# Fitting a minibinder to an arginine-rich site on a DUF4326 protein

A tryptophan stands out among the many arginines at this site on a DUF4326 domain-containing protein from Streptomycetaceae.

Target sequence: MPTRIQRRRTRGWRAADTSTNPNGYVFVGRGSGYGNSWKIGDTGWTVLPGGWIDKRPHEPLTREQAIDSFRNARTHDVAFLRQIRKDLAGKDLLCWCPLDKACHADWLLEVANSPKPVEEYVDRSPKPDFPPGQTELDLYFHQPTLESL

Starting minibinder, 71 residues: NEEIYDNEDIESPDDFFMYMDEVLDARGLSMPPYSELYGKSPAELVRVFREKTGLSLEDIRAGINELFSHP

Predicted structure:
């Protein structure tokens, strides 16, 4: 069964010694096409359900809020969801996050390995109703710097 | 191959990115967006990270090897 693997900082640690999965492992941390660009403590723009970019001021992100933005940026994009299955199905997922803490890789594992049709993960929540002139909200997939895989 | 990904103690480009993520985080710096990394040659990637960190190629290679090498 595919699982999350924490990259350890200990000298001599190897993913090949930890992963017993015959299908191998894939790195999903920052620098990969599957990295979470939102960090704990970020104050930059975020992504709301449905893929809506939110540029309003906010408190520094929690871990869960950073993961929410990662997920929300992708759940409106069925092509990306299909790519998750193509690339990641059956593989262990490697990143830095402690195994007892939430991680964007948990969501990637679920999407990659679930028996549900990928279309059931699509979230088309409507555009939020904000006062005119407060913020500008667009679907994330229209960003010129959208991460590609 | 004369890149940092030669066969000596470096298993994959993933080890390079994991090491660089650790170095950048320790310095309060952000990993570049994937759109800036995609399609770059190994030499170009090393240059990007050397400019952000001030490390030499030798320092980067040694750090990767130390972090991921068996004792």
């Amino acid at each position: 069964m595919p699982t999350r693997i924490q990259r350890r900082r200990t000298r001599g640690w190897r993913a090949a010694d930890t992963s017993t999965n015959p299908n191998g492992y894939v790195f999903v941390g920052r620098g990969s096409g599957y990295g979470n660009s939102w960090k704990i403590g970020d104050t930059g723009w975020t992504v709301l359900p449905g893929g809506w970019i939110d540029k309003r001021p906010h408190e520094p992100l929690t871990r869960e809020q950073a993961i929410d933005s990662f997920r929300n940026a992708r759940t409106h994009d069925v092509a990306f969801l299909r790519q998750i299955r193509k690339d990641l199905a059956g593989k262990d997922l490697l990143c830095w996050c402690p195994l007892d803490k939430a991680c964007h890789a948990d969501w990637l594992l679920e999407v990659a390995n679930s028996p549900k049709p990928v279309e059931e993960y699509v979230d088309r929540s409507p555009k939020p109703d904000f006062p005119p002139g407060q913020t500008e909200l667009d679907l994330y997939f229209h960003q010129p710097t959208l991460e590609s895989l | 191959n004369e890149e940092i990904y030669d066969n000596e103690d470096i298993e994959s480009p993933d080890d390079f990115f994991m090491y660089m993520d650790e170095v950048l985080d320790a310095r309060g710096l952000s990993m570049p967006p994937y759109s800036e990394l995609y399609g770059k040659s190994p030499a170009e990637l090393v240059r990007v990270f050397r400019e952000k960190t001030g490390l030499s190629l030798e320092d980067i290679r040694a750090g990767i090897n130390e972090l991921f090498s068996h004792p």

All structures and outcomes here are computed predictions, not measurements, and real binding may differ. Each mutant is made from the best design so far and compared with it. The starting design has no reliably predicted position on the target.

## 1. Y34L

Q: What happens when the binder's loop tyrosine Y34 becomes leucine?

A: The contacts of Y34 are unknown in the starting design. The edit is predicted to weaken binding. Leucine lacks the ring and hydroxyl of tyrosine, but the mutant cannot be placed reliably either, so no contact explains the result.

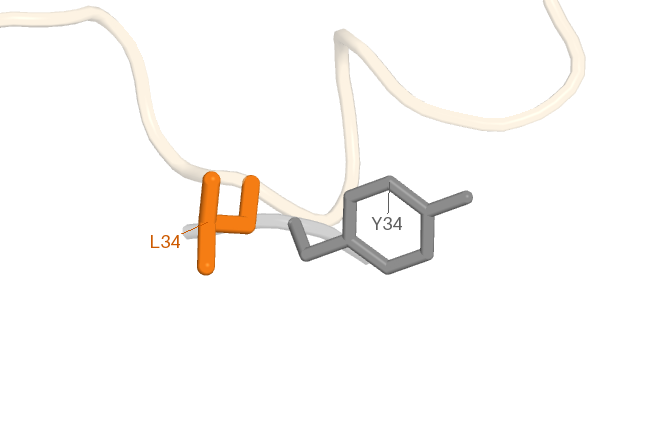
Y34L, with no target residue near enough to draw; close-ups show the old side chain in gray, the new in orange and target residues in blue. Here and below, any dashes link polar atoms that lie close in one sampled model; some don't hold up in repeat predictions, and the text doesn't count them.

## 2. L67E

Q: How does glutamate fare in place of L67, in the binder's fourth helix?

A: L67 has no assignable partner in the starting design. The edit is expected to reduce affinity. Placement stays uncertain, though adding negative charge is apparently not enough to suit this basic site.

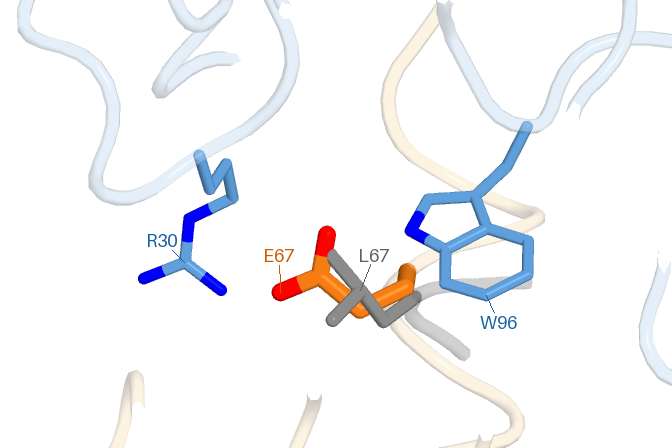
L67E, with target R30 and W96.

## 3. M31H

Q: What if histidine replaces the binder's loop residue M31?

A: What M31 touches is unclear at this stage. The predicted effect is negative. A flexible, nonpolar chain becomes a polar ring, but without a dependable complex the cause remains open.

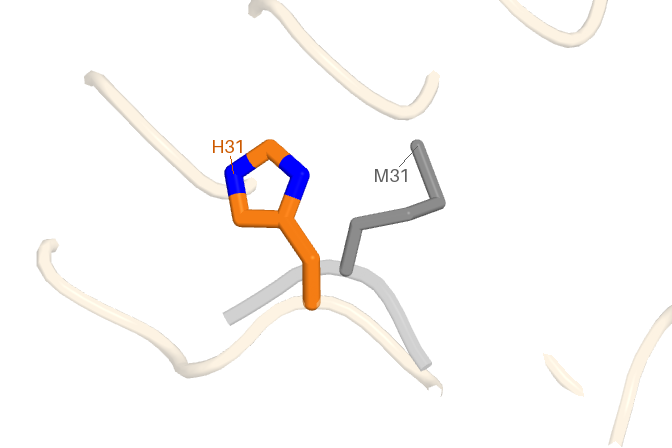
M31H, with no target residue close enough to show.

## 4. D21M/H70S

Q: What comes of pairing methionine at binder position 21 with serine at 70?

A: D21 lies in the second helix and H70 in a loop, both without known partners. Together the edits are predicted to weaken binding. The binder's position remains unresolved, and the two effects cannot be separated.

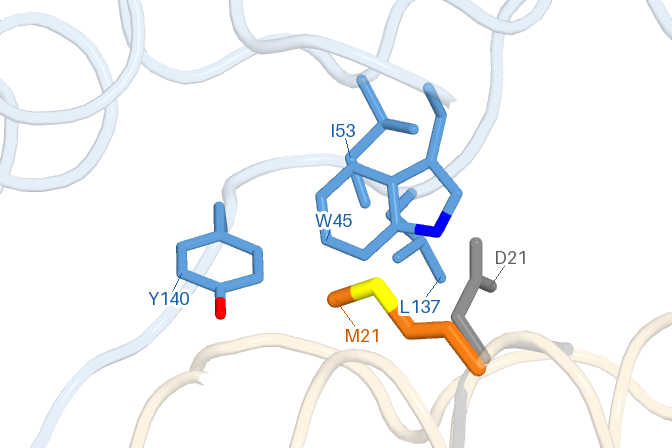
D21M, with target W45, I53, L137 and Y140.

## 5. M18L

Q: How does leucine compare with M18 in the binder's second helix?

A: The contacts of M18 cannot be read from the starting design. The edit is expected to reduce affinity, and docking stays uncertain. Both residues are hydrophobic, so methionine's longer, unbranched shape may matter.

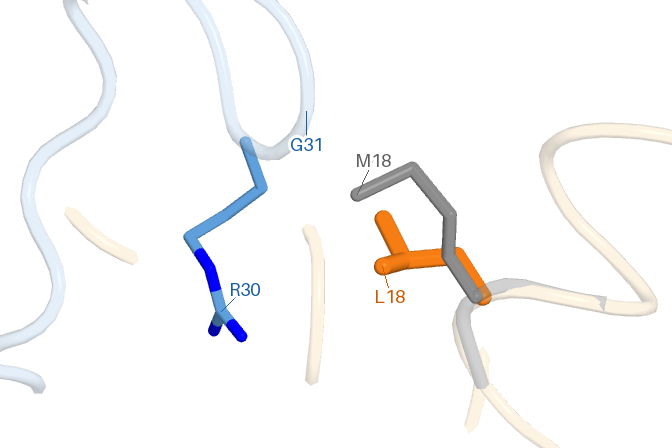
M18L, with target R30 and G31.

## 6. M18G/H70R

Q: What if the binder takes glycine at 18 and arginine at 70?

A: Neither M18 nor H70 has established contacts here. The predicted effect is negative, again without a trustworthy placement. Glycine removes a side chain and tends to destabilize helices, a plausible cost, but this mutant isolates neither edit.

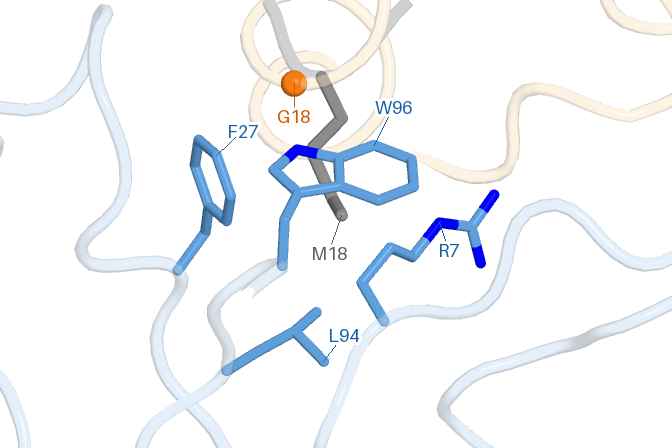
M18G, with target R7, F27, L94 and W96.

## 7. F17I

Q: What does isoleucine do in place of F17, in the binder's second helix?

A: F17 has no identifiable partners. The edit is predicted to strengthen binding. The binder now takes a well-defined position, with I17 resting against target F27 and G31. The smaller hydrophobic side chain may fit where an aromatic ring is too bulky. F17I is carried forward.

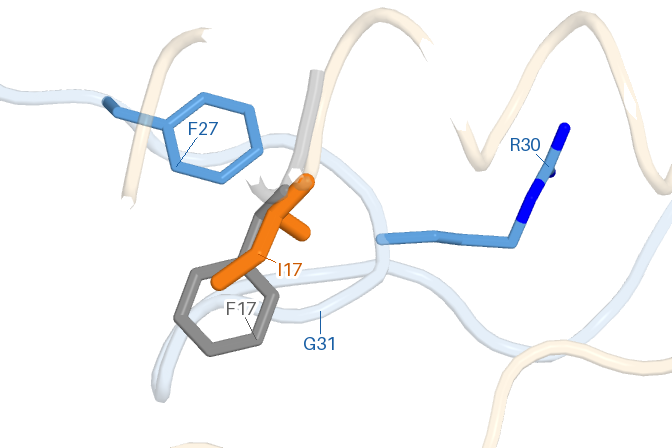
F17I, with target F27, R30 and G31.

## 8. L67V

Q: What follows from shortening binder L67 to valine?

A: In the best design so far, L67 only grazes target R9. The modelled interface deteriorates sharply, and the binder loses its defined position. So light a contact hardly explains this; valine's poorer fit to a helix may contribute.

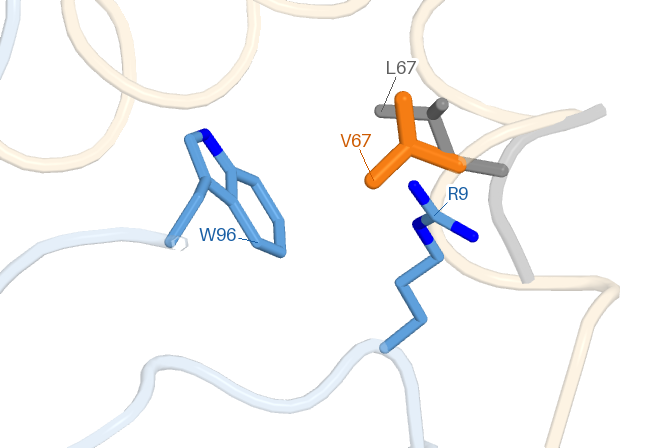
L67V, with target R9 and W96.

## 9. E11D/L29F

Q: How do aspartate at 11 and phenylalanine at 29 fare in the binder's loops?

A: E11 lies against target R14 and forms a salt bridge with it, while the backbone of L29 hydrogen-bonds to target K39. The pair is expected to reduce affinity greatly. The mutant cannot be docked reliably. Aspartate may be too short, or phenylalanine too large, but neither is tested alone.

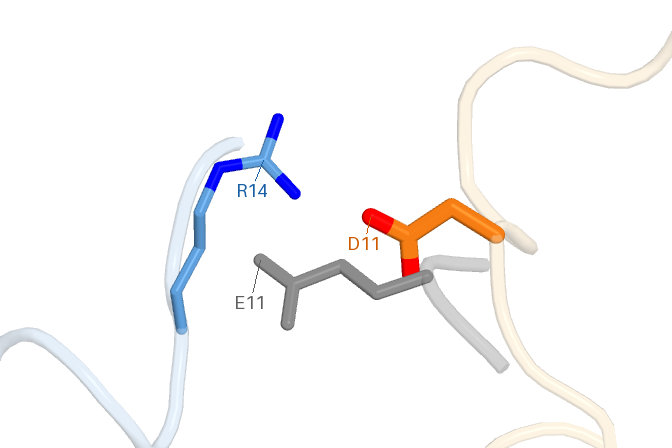
E11D, with target R14.

## 10. H70R

Q: What does arginine at binder position 70 do as a single edit?

A: H70 just brushes target R9. The edit is predicted to strengthen binding greatly and is carried forward with F17I. R70 sits near target R9, where like charges should repel, so its own contacts do not explain the gain. Elsewhere, binder D9 gains a salt bridge with target R14, suggesting an indirect benefit. In hindsight, M18G is the likelier liability in mutant 6, although that mutant also lacks F17I.

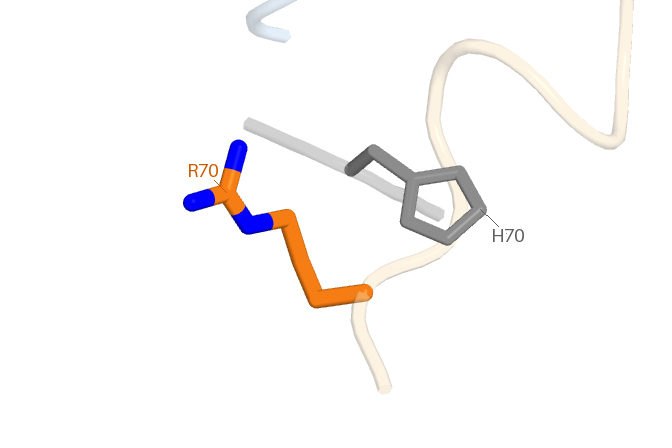
H70R, with no target residue near enough to draw.

## 11. D15E/L67K

Q: What happens with glutamate at binder position 15 and lysine at 67?

A: D15 forms a salt bridge with target R7, and L67 now packs against target R9. The predicted effect is strongly negative, leaving no dependable placement. Lysine may be repelled by the target's arginines, and the longer acid may misalign the bridge; either or both could be responsible.

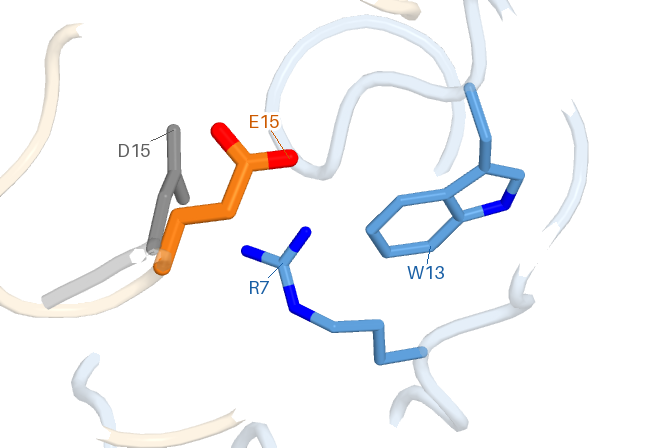
D15E, with target R7 and W13.

## 12. L67V

Q: How does valine at binder position 67 fare with R70 present?

A: L67 rests against target R9. The edit is again predicted to weaken binding greatly. This time the complex remains defined and V67 still meets that arginine, but binder F68 loses its packing against target T10. The shorter, beta-branched residue may shift this end of the helix.

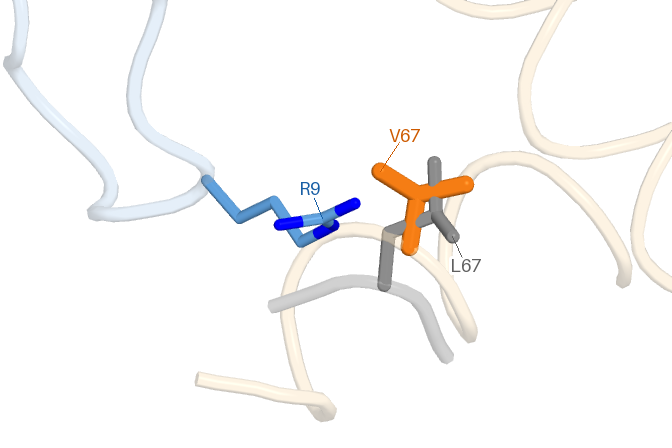
L67V, with target R9.

## 13. E22V/Y38R

Q: What comes of combining valine at binder position 22 with arginine at 38?

A: E22, in the second helix, forms a salt bridge with target R9 and lies against target W96. The loop residue Y38 has no lasting target contact. The pair is expected to enhance affinity, and both edits are kept.

V22 gives up the bridge but stays against the tryptophan, R38 finds no steady partner, and binder N65 gains a hydrogen bond to target R11. A nonpolar side chain may suit the tryptophan's ring better than an acid does, though neither edit can take the credit alone.

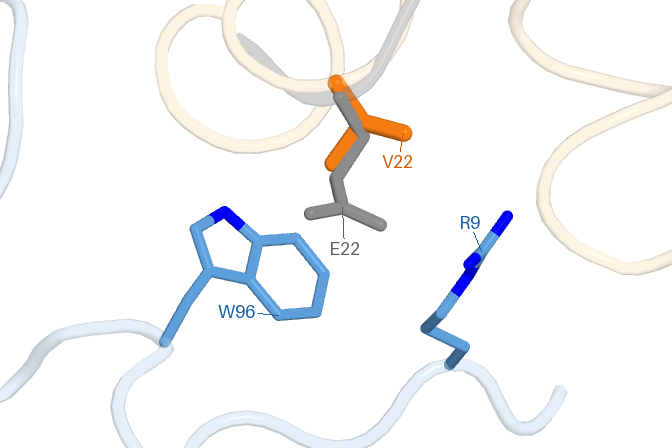
E22V, with target R9 and W96.

## 14. E11V

Q: What if valine replaces the binder's loop glutamate E11?

A: E11 engages target R14 through packing and a salt bridge. The modelled interface deteriorates severely, and the binder's position becomes uncertain. Valine offers neither charge nor reach. Taken with E11D/L29F, this suggests that the arginine favors a long acidic partner.

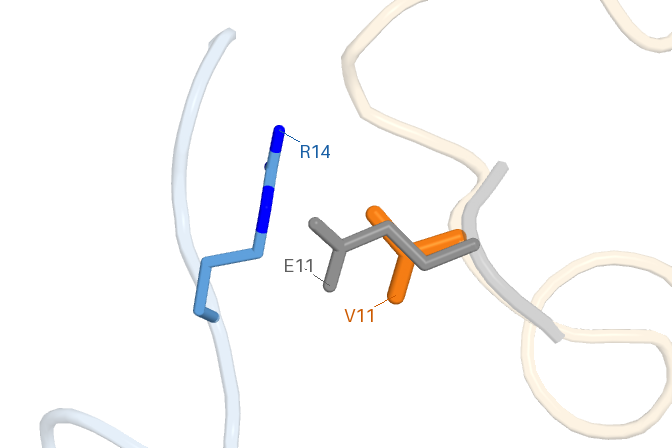
E11V, with target R14.

## 15. E8Q

Q: How does glutamine compare with the binder's loop glutamate E8?

A: E8 hydrogen-bonds to target R14 through its backbone. Predicted binding is essentially unchanged, and the edit is not kept. Q8 makes no persistent target contact, so both the charge and that hydrogen bond appear dispensable.

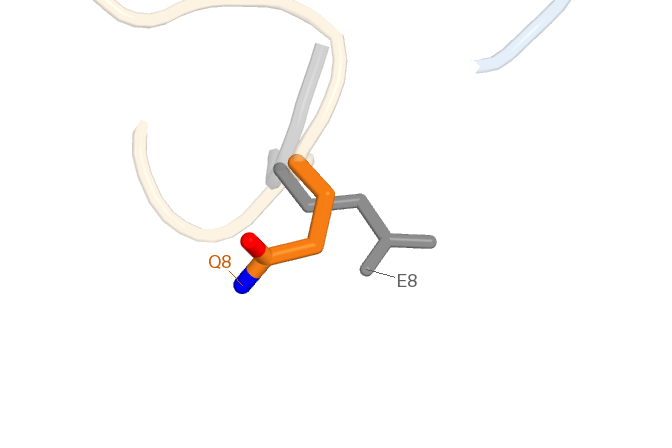
E8Q, with no target residue close enough to show.

## 16. L67F

Q: What follows from enlarging binder L67 to phenylalanine?

A: L67 packs against target R9 and hydrogen-bonds to it through the backbone. The edit is expected to reduce affinity greatly. F67 touches target R9 and W96, but the backbone bond is gone. Binder Y19 also loses its packing against target W96, and binder N65 its bond to target R11. The ring probably wins its new contact by displacing better ones.

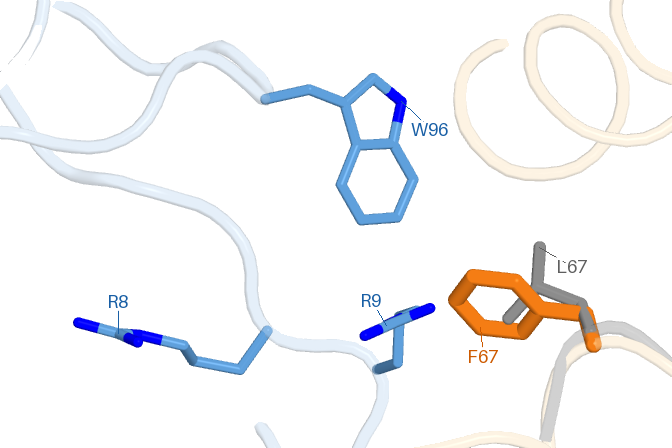
L67F, with target R8, R9 and W96.

## 17. F68E

Q: What does glutamate do in place of F68, in the binder's fourth helix?

A: F68 lies across target R9, T10 and R11. The predicted effect is negative. E68 only skims target R11, and binder N65 loses its hydrogen bond to that residue. Despite its positive charge, this loop seems to prefer a broad aromatic surface here to an acid.

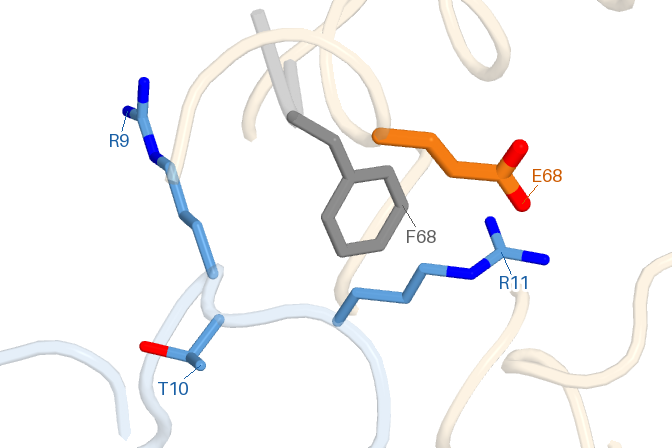
F68E, with target R9, T10 and R11.

## 18. Y34H

Q: What happens when the binder's loop residue Y34 becomes histidine?

A: Y34 rests on target S32 and G33. Expected affinity stays about the same, and tyrosine is retained. H34 packs against target G31, S32 and G33 and hydrogen-bonds to the backbone of the first two, while binder L67 reaches target W96. However, binder Y19 no longer packs against target R7, and binder N65 loses its bond to target R11. The gains and losses plausibly cancel.

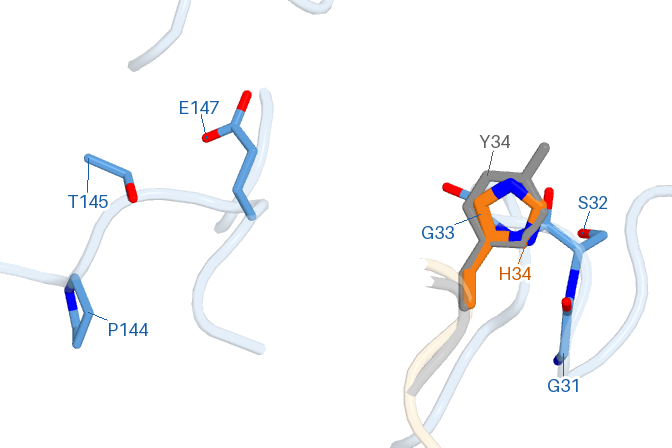
Y34H, with target residues including G31, S32 and G33.

## What this target wants from a binder

The best design overall is F17I/E22V/Y38R/H70R. It is predicted to bind far more strongly than the start, with a confidently modelled interface.

Final sequence: NEEIYDNEDIESPDDFIMYMDVVLDARGLSMPPYSELRGKSPAELVRVFREKTGLSLEDIRAGINELFSRP

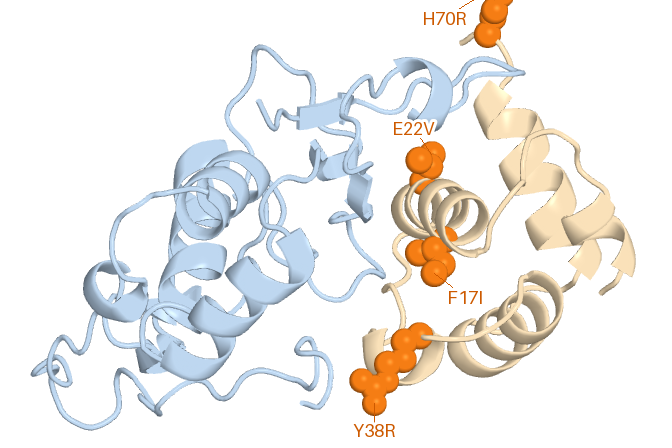
The whole final complex, with the target in pale blue, the binder in pale orange and side chains that differ from the start as orange spheres.

The predictions favor a hydrophobic center on the binder's second helix. Isoleucine suits position 17 better than phenylalanine, against target F27 and G31. The flexible M18 spans target R7, F27, L94, C95 and W96, while binder Y19 and V22 also cover that tryptophan.

Around this center, the favored design pairs acids with the target's basic residues: binder D9 with target R11, E11 with R14, D15 with R7 and D25 with K39. Of these, only the glutamate at 11 is supported by a single-edit comparison. Binder M31, Y34 and L37 cover the target loop from R30 to G33, with histidine an equal alternative at 34.

On the binder's fourth helix, the predictions favor leucine at 67 and phenylalanine at 68, against the target loop from R9 to R11. They also favor arginine at 70, for reasons its contacts leave unclear. They argue against shrinking, enlarging or charging binder L67, shortening M18, removing the acid at 11, or trading hydrophobic packing for negative charge simply because arginines are nearby.